# Side-chain recognition between a minibinder and a DUF982 protein

The target was a DUF982 domain-containing protein from Hyphomicrobiales.

Target sequence: MSKCIENDHLLMSKAVREWYRYYEVEWDDQASSFLCDAAIELYNEGCRSLEEMATVLIGTYVGLAATRVNAPSSNSVH

Starting binder sequence: NALRYVRREVRRELRKLKRIAEEDGDEQMVEFVEDLQEEVEKAEGAEELIRFAWIELTFILRFYPNRTARIKRMIRRIMRLLRRLIRRLRQ

All structures and changes in binding described here came from prediction, not measurement.

## The flanks of the interface

The first trial combined the binder substitutions F32T, R51V and Y64Q. Relative to the parent sequence, the best design so far, predicted affinity was neither raised nor lowered. T32 still lay against target H9 and added a hydrogen bond, while Q64, in a loop, only grazed that histidine. V51 kept target W27 but lost Y20, and binder E39 lost its salt bridge to target R17. Gains and losses may have cancelled. Only improvements were carried forward, so the parent sequence stood.

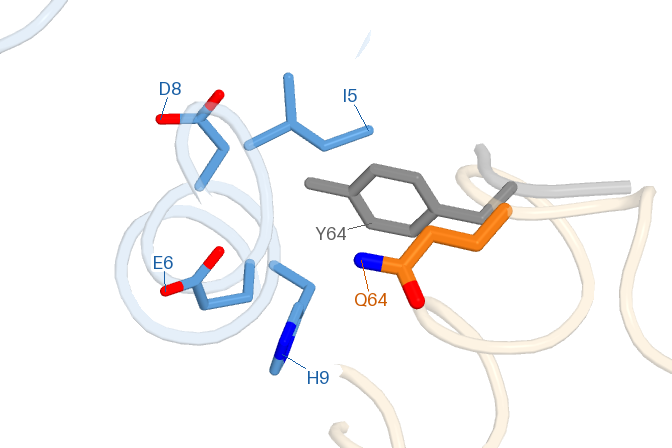
Y64Q beside target I5, E6, D8 and H9, with the old side chain gray, the new one orange and target residues blue. The close-ups each come from a single predicted structure, whose polar contacts are dashed; the text follows the consensus of the predictions, so the two can differ.

In trial 2, E48D pushed predicted binding downward. E48, on binder helix 3, had formed a salt bridge with target R17. Aspartate carries the same charge on a shorter arm, but the variant could not be placed reliably on the target, so the cause remained unclear.

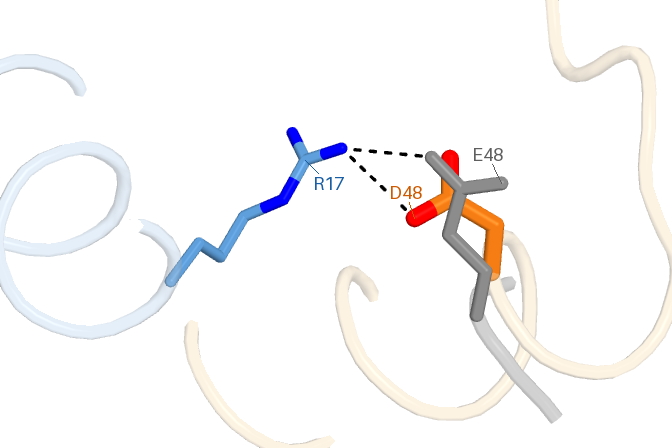
E48D with target R17.

## Helix 3 and its neighbors

Predicted binding after F63I, in trial 3, remained comparable. The binder's phenylalanine had rested on target M12, I40 and Y43; isoleucine kept M12 and I40 and exchanged Y43 for H9. Elsewhere, binder Y64 gained a hydrogen bond to the backbone of target I5, and binder R90 a salt bridge to target E26. This hydrophobic patch apparently did not require an aromatic partner.

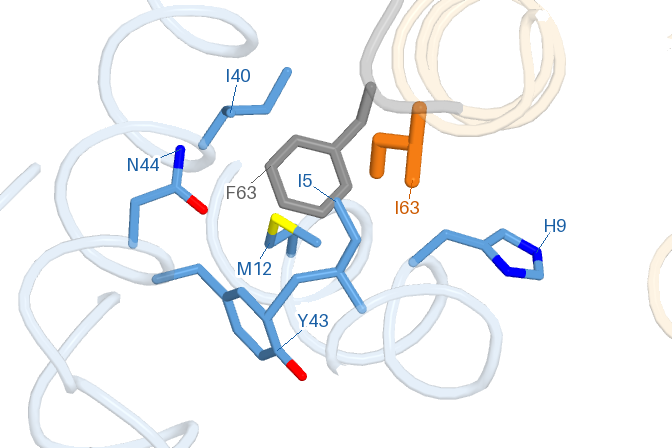
F63I among target H9, M12, I40 and Y43.

Trial 4 brought F59M, R83F and R90K: no change in predicted binding. M59 held target M12, C36 and I40 but gave up S13, V16 and A39. On binder helix 4, F83 lost the salt bridge to target D29, while K90 formed one with target E26. Binder D35 also gained a hydrogen bond to target H9, so new contacts may have offset those lost.

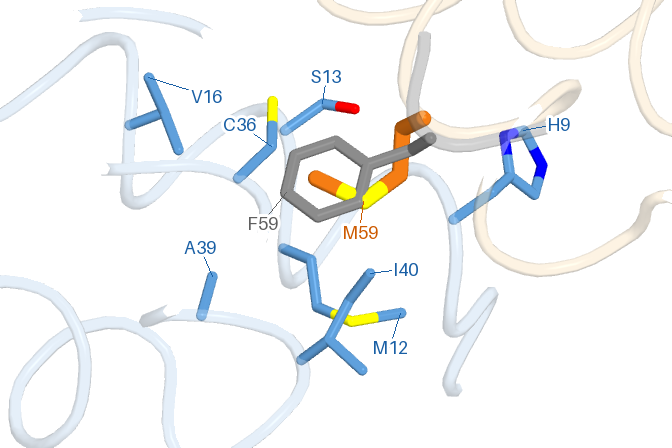
F59M with target M12, S13, V16, C36, A39 and I40.

The combination of F52S, I60N and R90D in trial 5 hurt computed binding. In the parent sequence, F52 lay against target R17, I60 skimmed target H9, and R90 met target E26 and the backbone of W27. No dependable complex emerged. Lost nonpolar surface and an acid placed near target E26 were both plausible causes, but could not be separated.

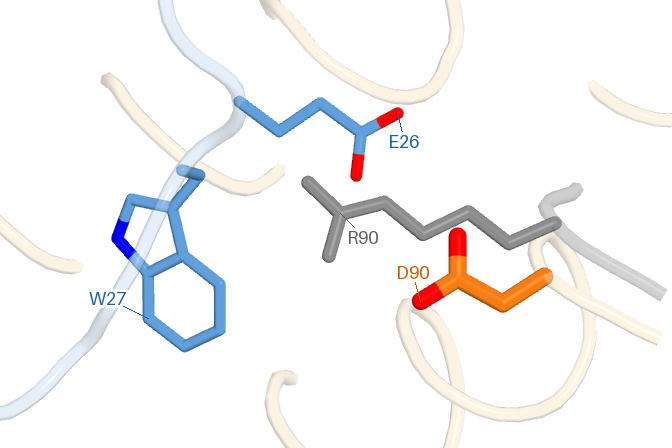
R90D near target E26 and W27.

For this binder, E31K with F52L, in trial 6, was predicted to be binding-neutral. Position 31, on helix 2, only brushed the target with either charge. L52 lay against target R17 as phenylalanine had, suggesting that an aliphatic side chain could also cover the arginine.

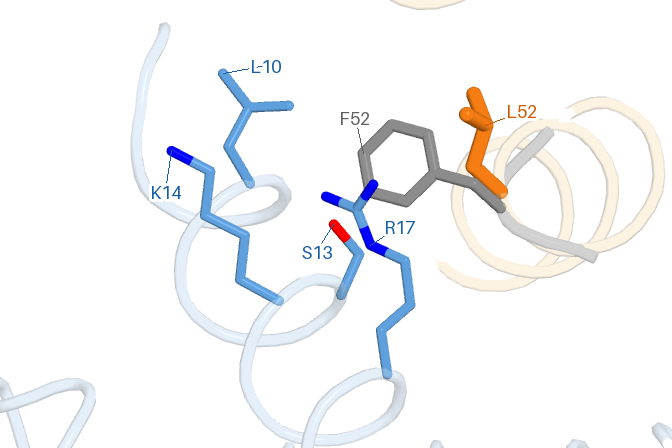
F52L with target L10, S13, K14 and R17.

## The contacts around target H9, E26 and R17

Trial 7 paired F32N with R90L, and modelled affinity fell below that of the parent sequence. The substitutions removed a ring from beside target H9 and an arginine that had hydrogen-bonded to the backbone of target W27, something a leucine side chain cannot do. With no trustworthy structure for the variant, either loss could have been responsible.

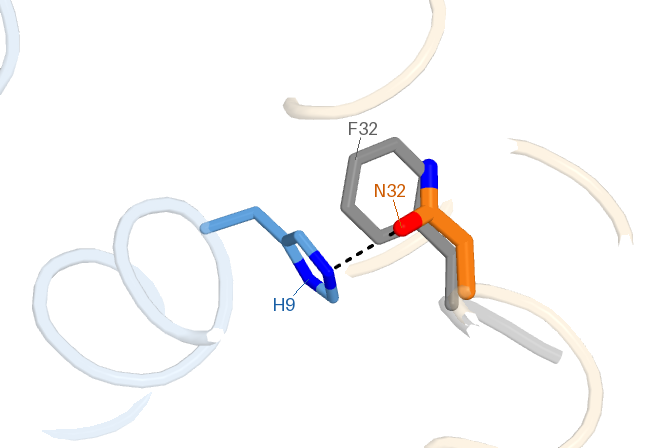
F32N beside target H9.

E47Y and R90K, in trial 8, drove predicted binding down. Binder E47 had sat at the fringe of target E26 and W27, the residues engaged by binder R90, and the variant's placement was uncertain. Because R90K had been tolerated in trial 4, suspicion fell on the bulky tyrosine, although neither substitution was tested alone.

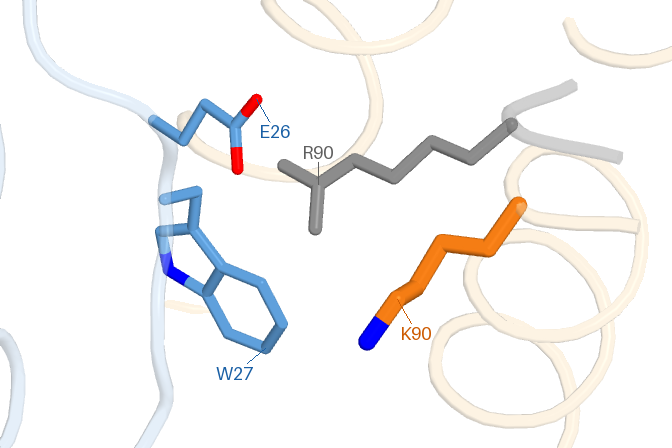
R90K with target E26 and W27.

After E48A, in trial 9, computed binding stayed much the same. Alanine gave up the salt bridge to target R17 and made no lasting contact in its place. The bridge therefore seemed dispensable, and its loss alone could not explain E48D. Aspartate may have carried a cost of its own, since it favors a helix less than either glutamate or alanine does.

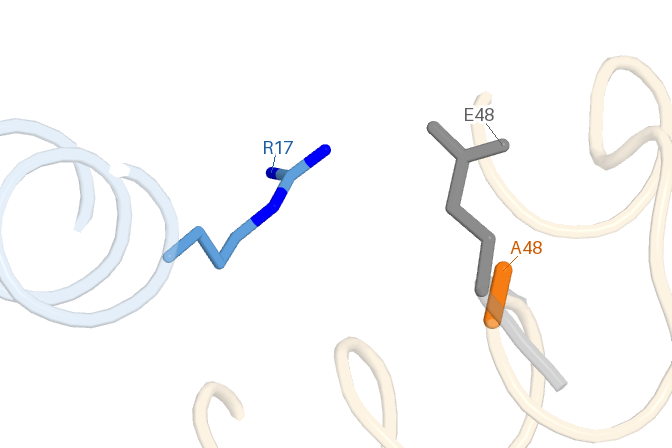
E48A with target R17.

## The aromatic side chains of helix 3

Trial 10 introduced W54M, F63V and R83L: a worse binder, by prediction. W54 had lain against target W27 and D29, R83 had paired with that same D29, and F63 had covered target M12, I40 and Y43. The variant had no well-defined binding arrangement. Smaller side chains at both patches may have left too little packing, but no single substitution could be blamed.

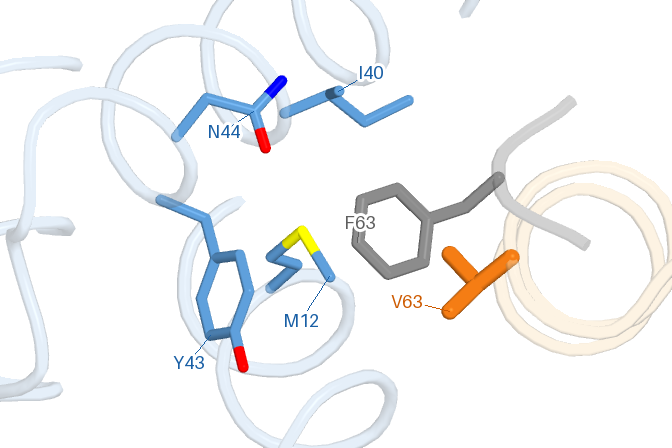
F63V with target M12, I40, Y43 and N44.

The W54F substitution, alone in trial 11, hurt predicted binding. Phenylalanine preserved the aromatic character facing target W27 and D29, yet no reliable complex was obtained. By inference, the site needed something particular to tryptophan, perhaps its broader ring surface, which would also fit the result with methionine in trial 10.

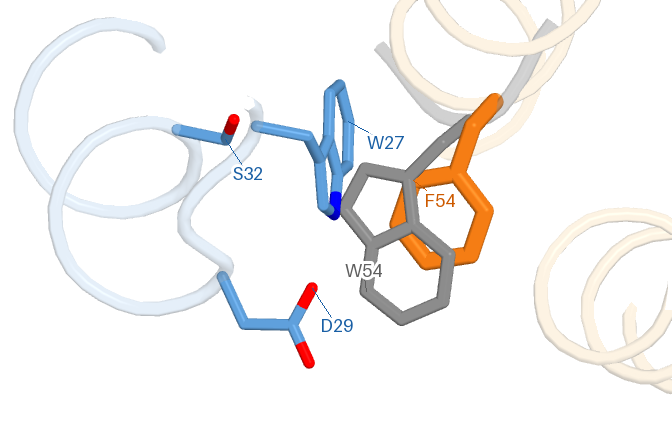
W54F beside target W27, D29 and S32.

In trial 12, E47R, R62V and F63E together hindered modelled binding. Binder R62 had hydrogen-bonded to target S33 and formed a salt bridge with D37, neither of which a valine side chain could do. F63E put a charge where a ring had met target M12, I40 and Y43, and E47R reversed a peripheral charge. Burying a carboxylate is usually costly, but the new contacts were too uncertain to single out a cause.

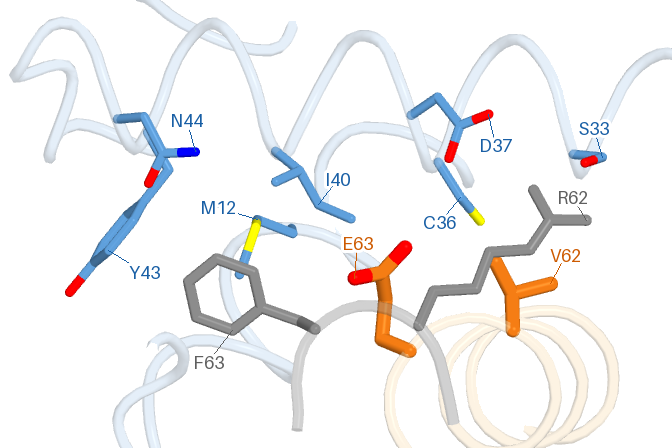
F63E and R62V with target M12, S33, D37, I40 and Y43.

## The surfaces around target L10 and I40

Trial 13 joined F32Y to R51L, and predicted affinity neither rose nor fell. Y32 kept target H9 and reached E6, though binder E31 now lay near the like charge of that glutamate. L51 covered target Y20 and W27 just as arginine had, suggesting that these rings needed no positive charge from the binder.

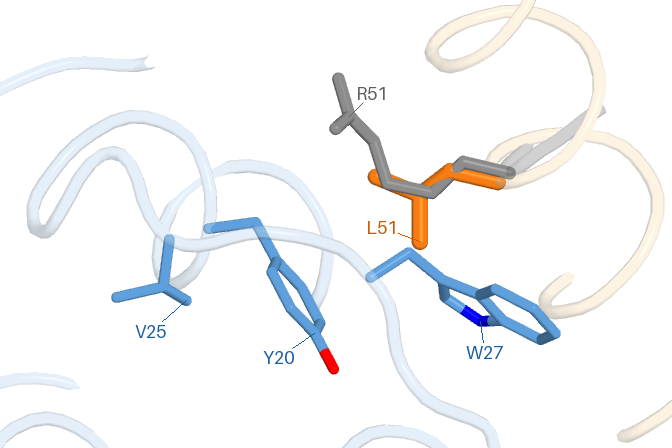
R51L with target Y20, V25 and W27.

D35K, in trial 14, left computed binding essentially where it was. On binder helix 2, the aspartate had made only glancing contact with target N7, whereas lysine leaned on target L10. The position appeared to tolerate either charge.

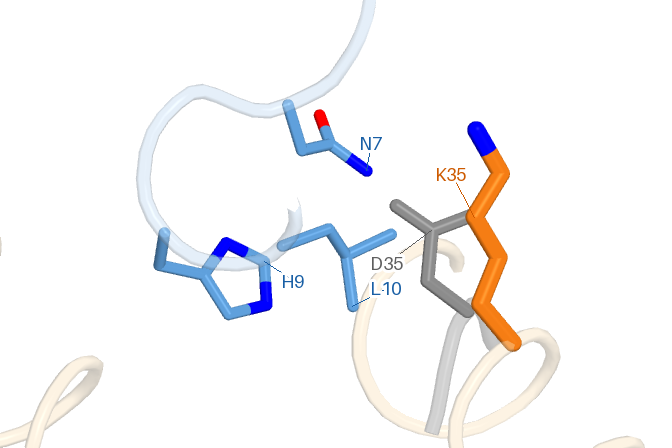
D35K near target N7, H9 and L10.

Predicted binding after E56F and R62K, in trial 15, improved greatly, and this variant became the parent sequence. E56 had touched target L10 and hydrogen-bonded to S13; F56 instead lay against target H9 and L10. K62 retained a hydrogen bond to target S33 and the salt bridge to D37, and added packing against C36 and I40. Target H9 also gained a hydrogen bond from binder D35 while losing contact with binder Y64.

A ring probably suited the leucine surface better than a carboxylate, which must shed water to be buried, and lysine's hydrocarbon stem may have suited the nonpolar surface beside target D37. The gain belonged to the pair, since neither was tried alone.

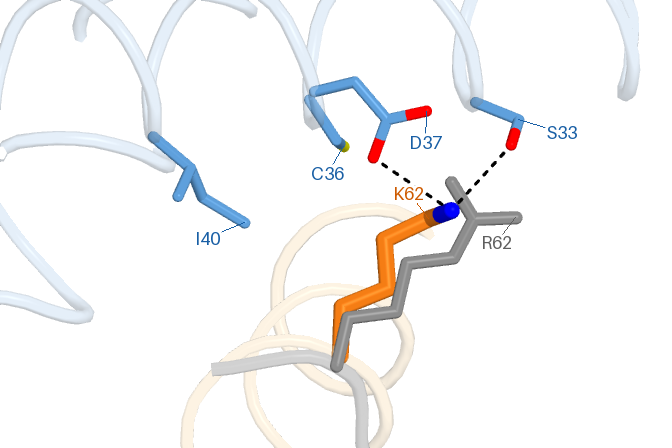
R62K with target S33, C36, D37 and I40.

Trial 16 applied F32N, I55Q and F63W: a far worse binder in the prediction. In the parent sequence, F32 met target H9, I55 sat against target S13, V16 and Y20, and F63 covered target M12, I40 and Y43. No credible arrangement was found for the variant. Glutamine may have been too polar for the center of the interface, or tryptophan too large for its patch; F32N had also featured in the decline of trial 7.

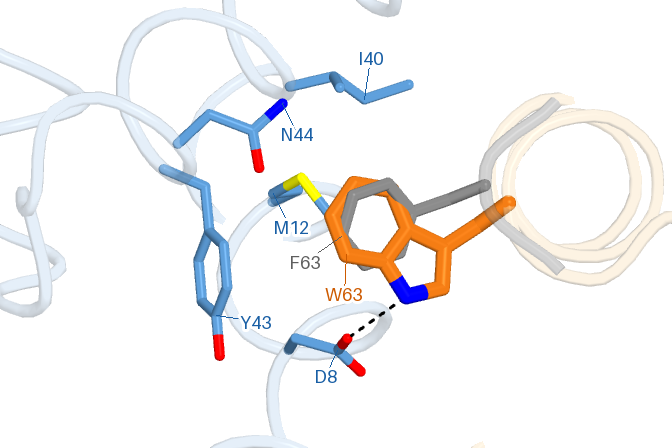
F63W among target D8, M12, I40, Y43 and N44.

## The surfaces around target W27 and M12

The R51M substitution in trial 17 helped predicted binding and was carried forward. In the parent sequence, R51 had lain on target Y20 and W27 with its charge close to target R21. Methionine kept both rings and added contact with target R17, plausibly relieving repulsion while preserving the packing. Valine and leucine had also removed the charge, without a predicted gain, but in an earlier parent sequence and alongside other substitutions. Methionine's longer, flexible chain may have mattered too.

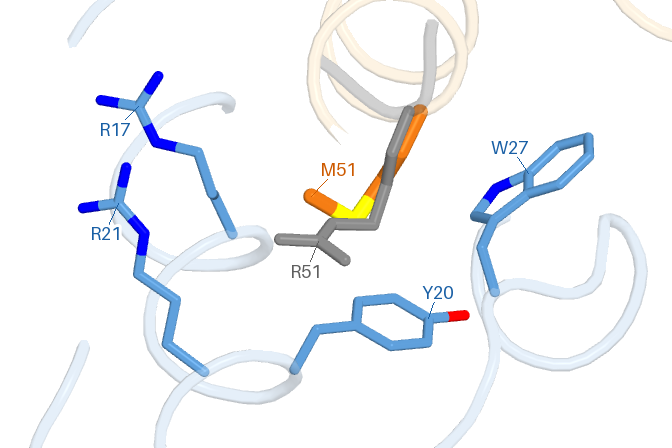
R51M with target R17, Y20, R21 and W27.

For this binder, F59I, Y64F and R83M, combined in trial 18, helped computed binding and were kept. I59 retained target M12, C36 and I40, gave up S13, V16 and A39, and reached H9. F64 settled against target H9, which tyrosine had only skirted in the parent sequence. M83 traded the salt bridge to target D29 for packing against W27 and D29, while binder W54 extended to target S32 and S33, and binder I55 to target S32. A closer nonpolar fit was a reasonable inference, though the share of each substitution was unknown.

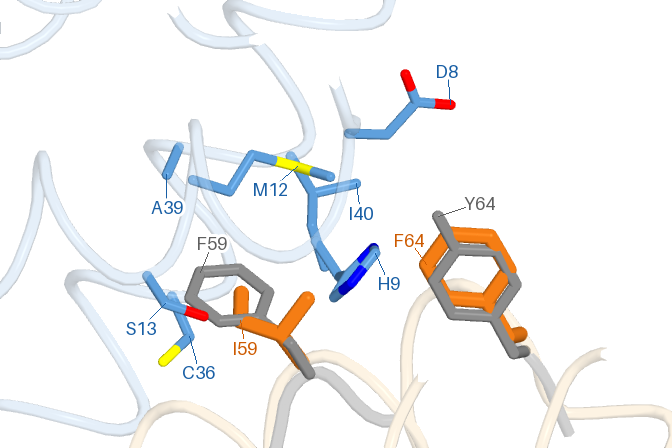
F59I and Y64F with target H9, M12, C36 and I40.

## The interface as a whole

The best design carried R51M, E56F, F59I, R62K, Y64F and R83M. It was predicted to bind far better than the starting design, and its interface was modelled with confidence.

Final binder sequence: NALRYVRREVRRELRKLKRIAEEDGDEQMVEFVEDLQEEVEKAEGAEELIMFAWIFLTIILKFFPNRTARIKRMIRRIMRLLMRLIRRLRQ

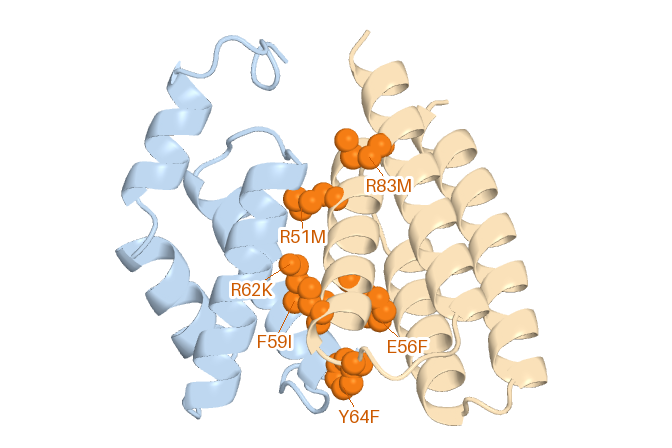
The whole final complex, with the target pale blue, the binder pale orange and side chains that differ from the start as orange spheres.

The predictions favored a largely hydrophobic face on binder helix 3. Methionine at 51 covered target Y20 and W27, tryptophan at 54 met target W27 and D29, and phenylalanine or leucine at 52 lay on target R17. Binder I55, I59 and F63 spanned the nonpolar surface of target M12, V16, C36 and I40, with isoleucine tolerated at 63. Phenylalanines at 32, 56 and 64 gathered around target H9, and M83 added packing at target W27. At the margins, the favored design kept polar links from K62 to target D37 and from R90 to the backbone of target W27, whereas the charge at 35 and the salt bridge from 48 seemed to matter little.

The predictions argued most directly against phenylalanine at binder position 54 and aspartate at 48, conservative as both substitutions looked. Less certainly, because the evidence came from combined substitutions, they disfavored asparagine at 32, polar residues at 52, 55, 60 and 63, valine or tryptophan at 63, bulky residues at 47, and loss of the positive side chains at 62 and 90.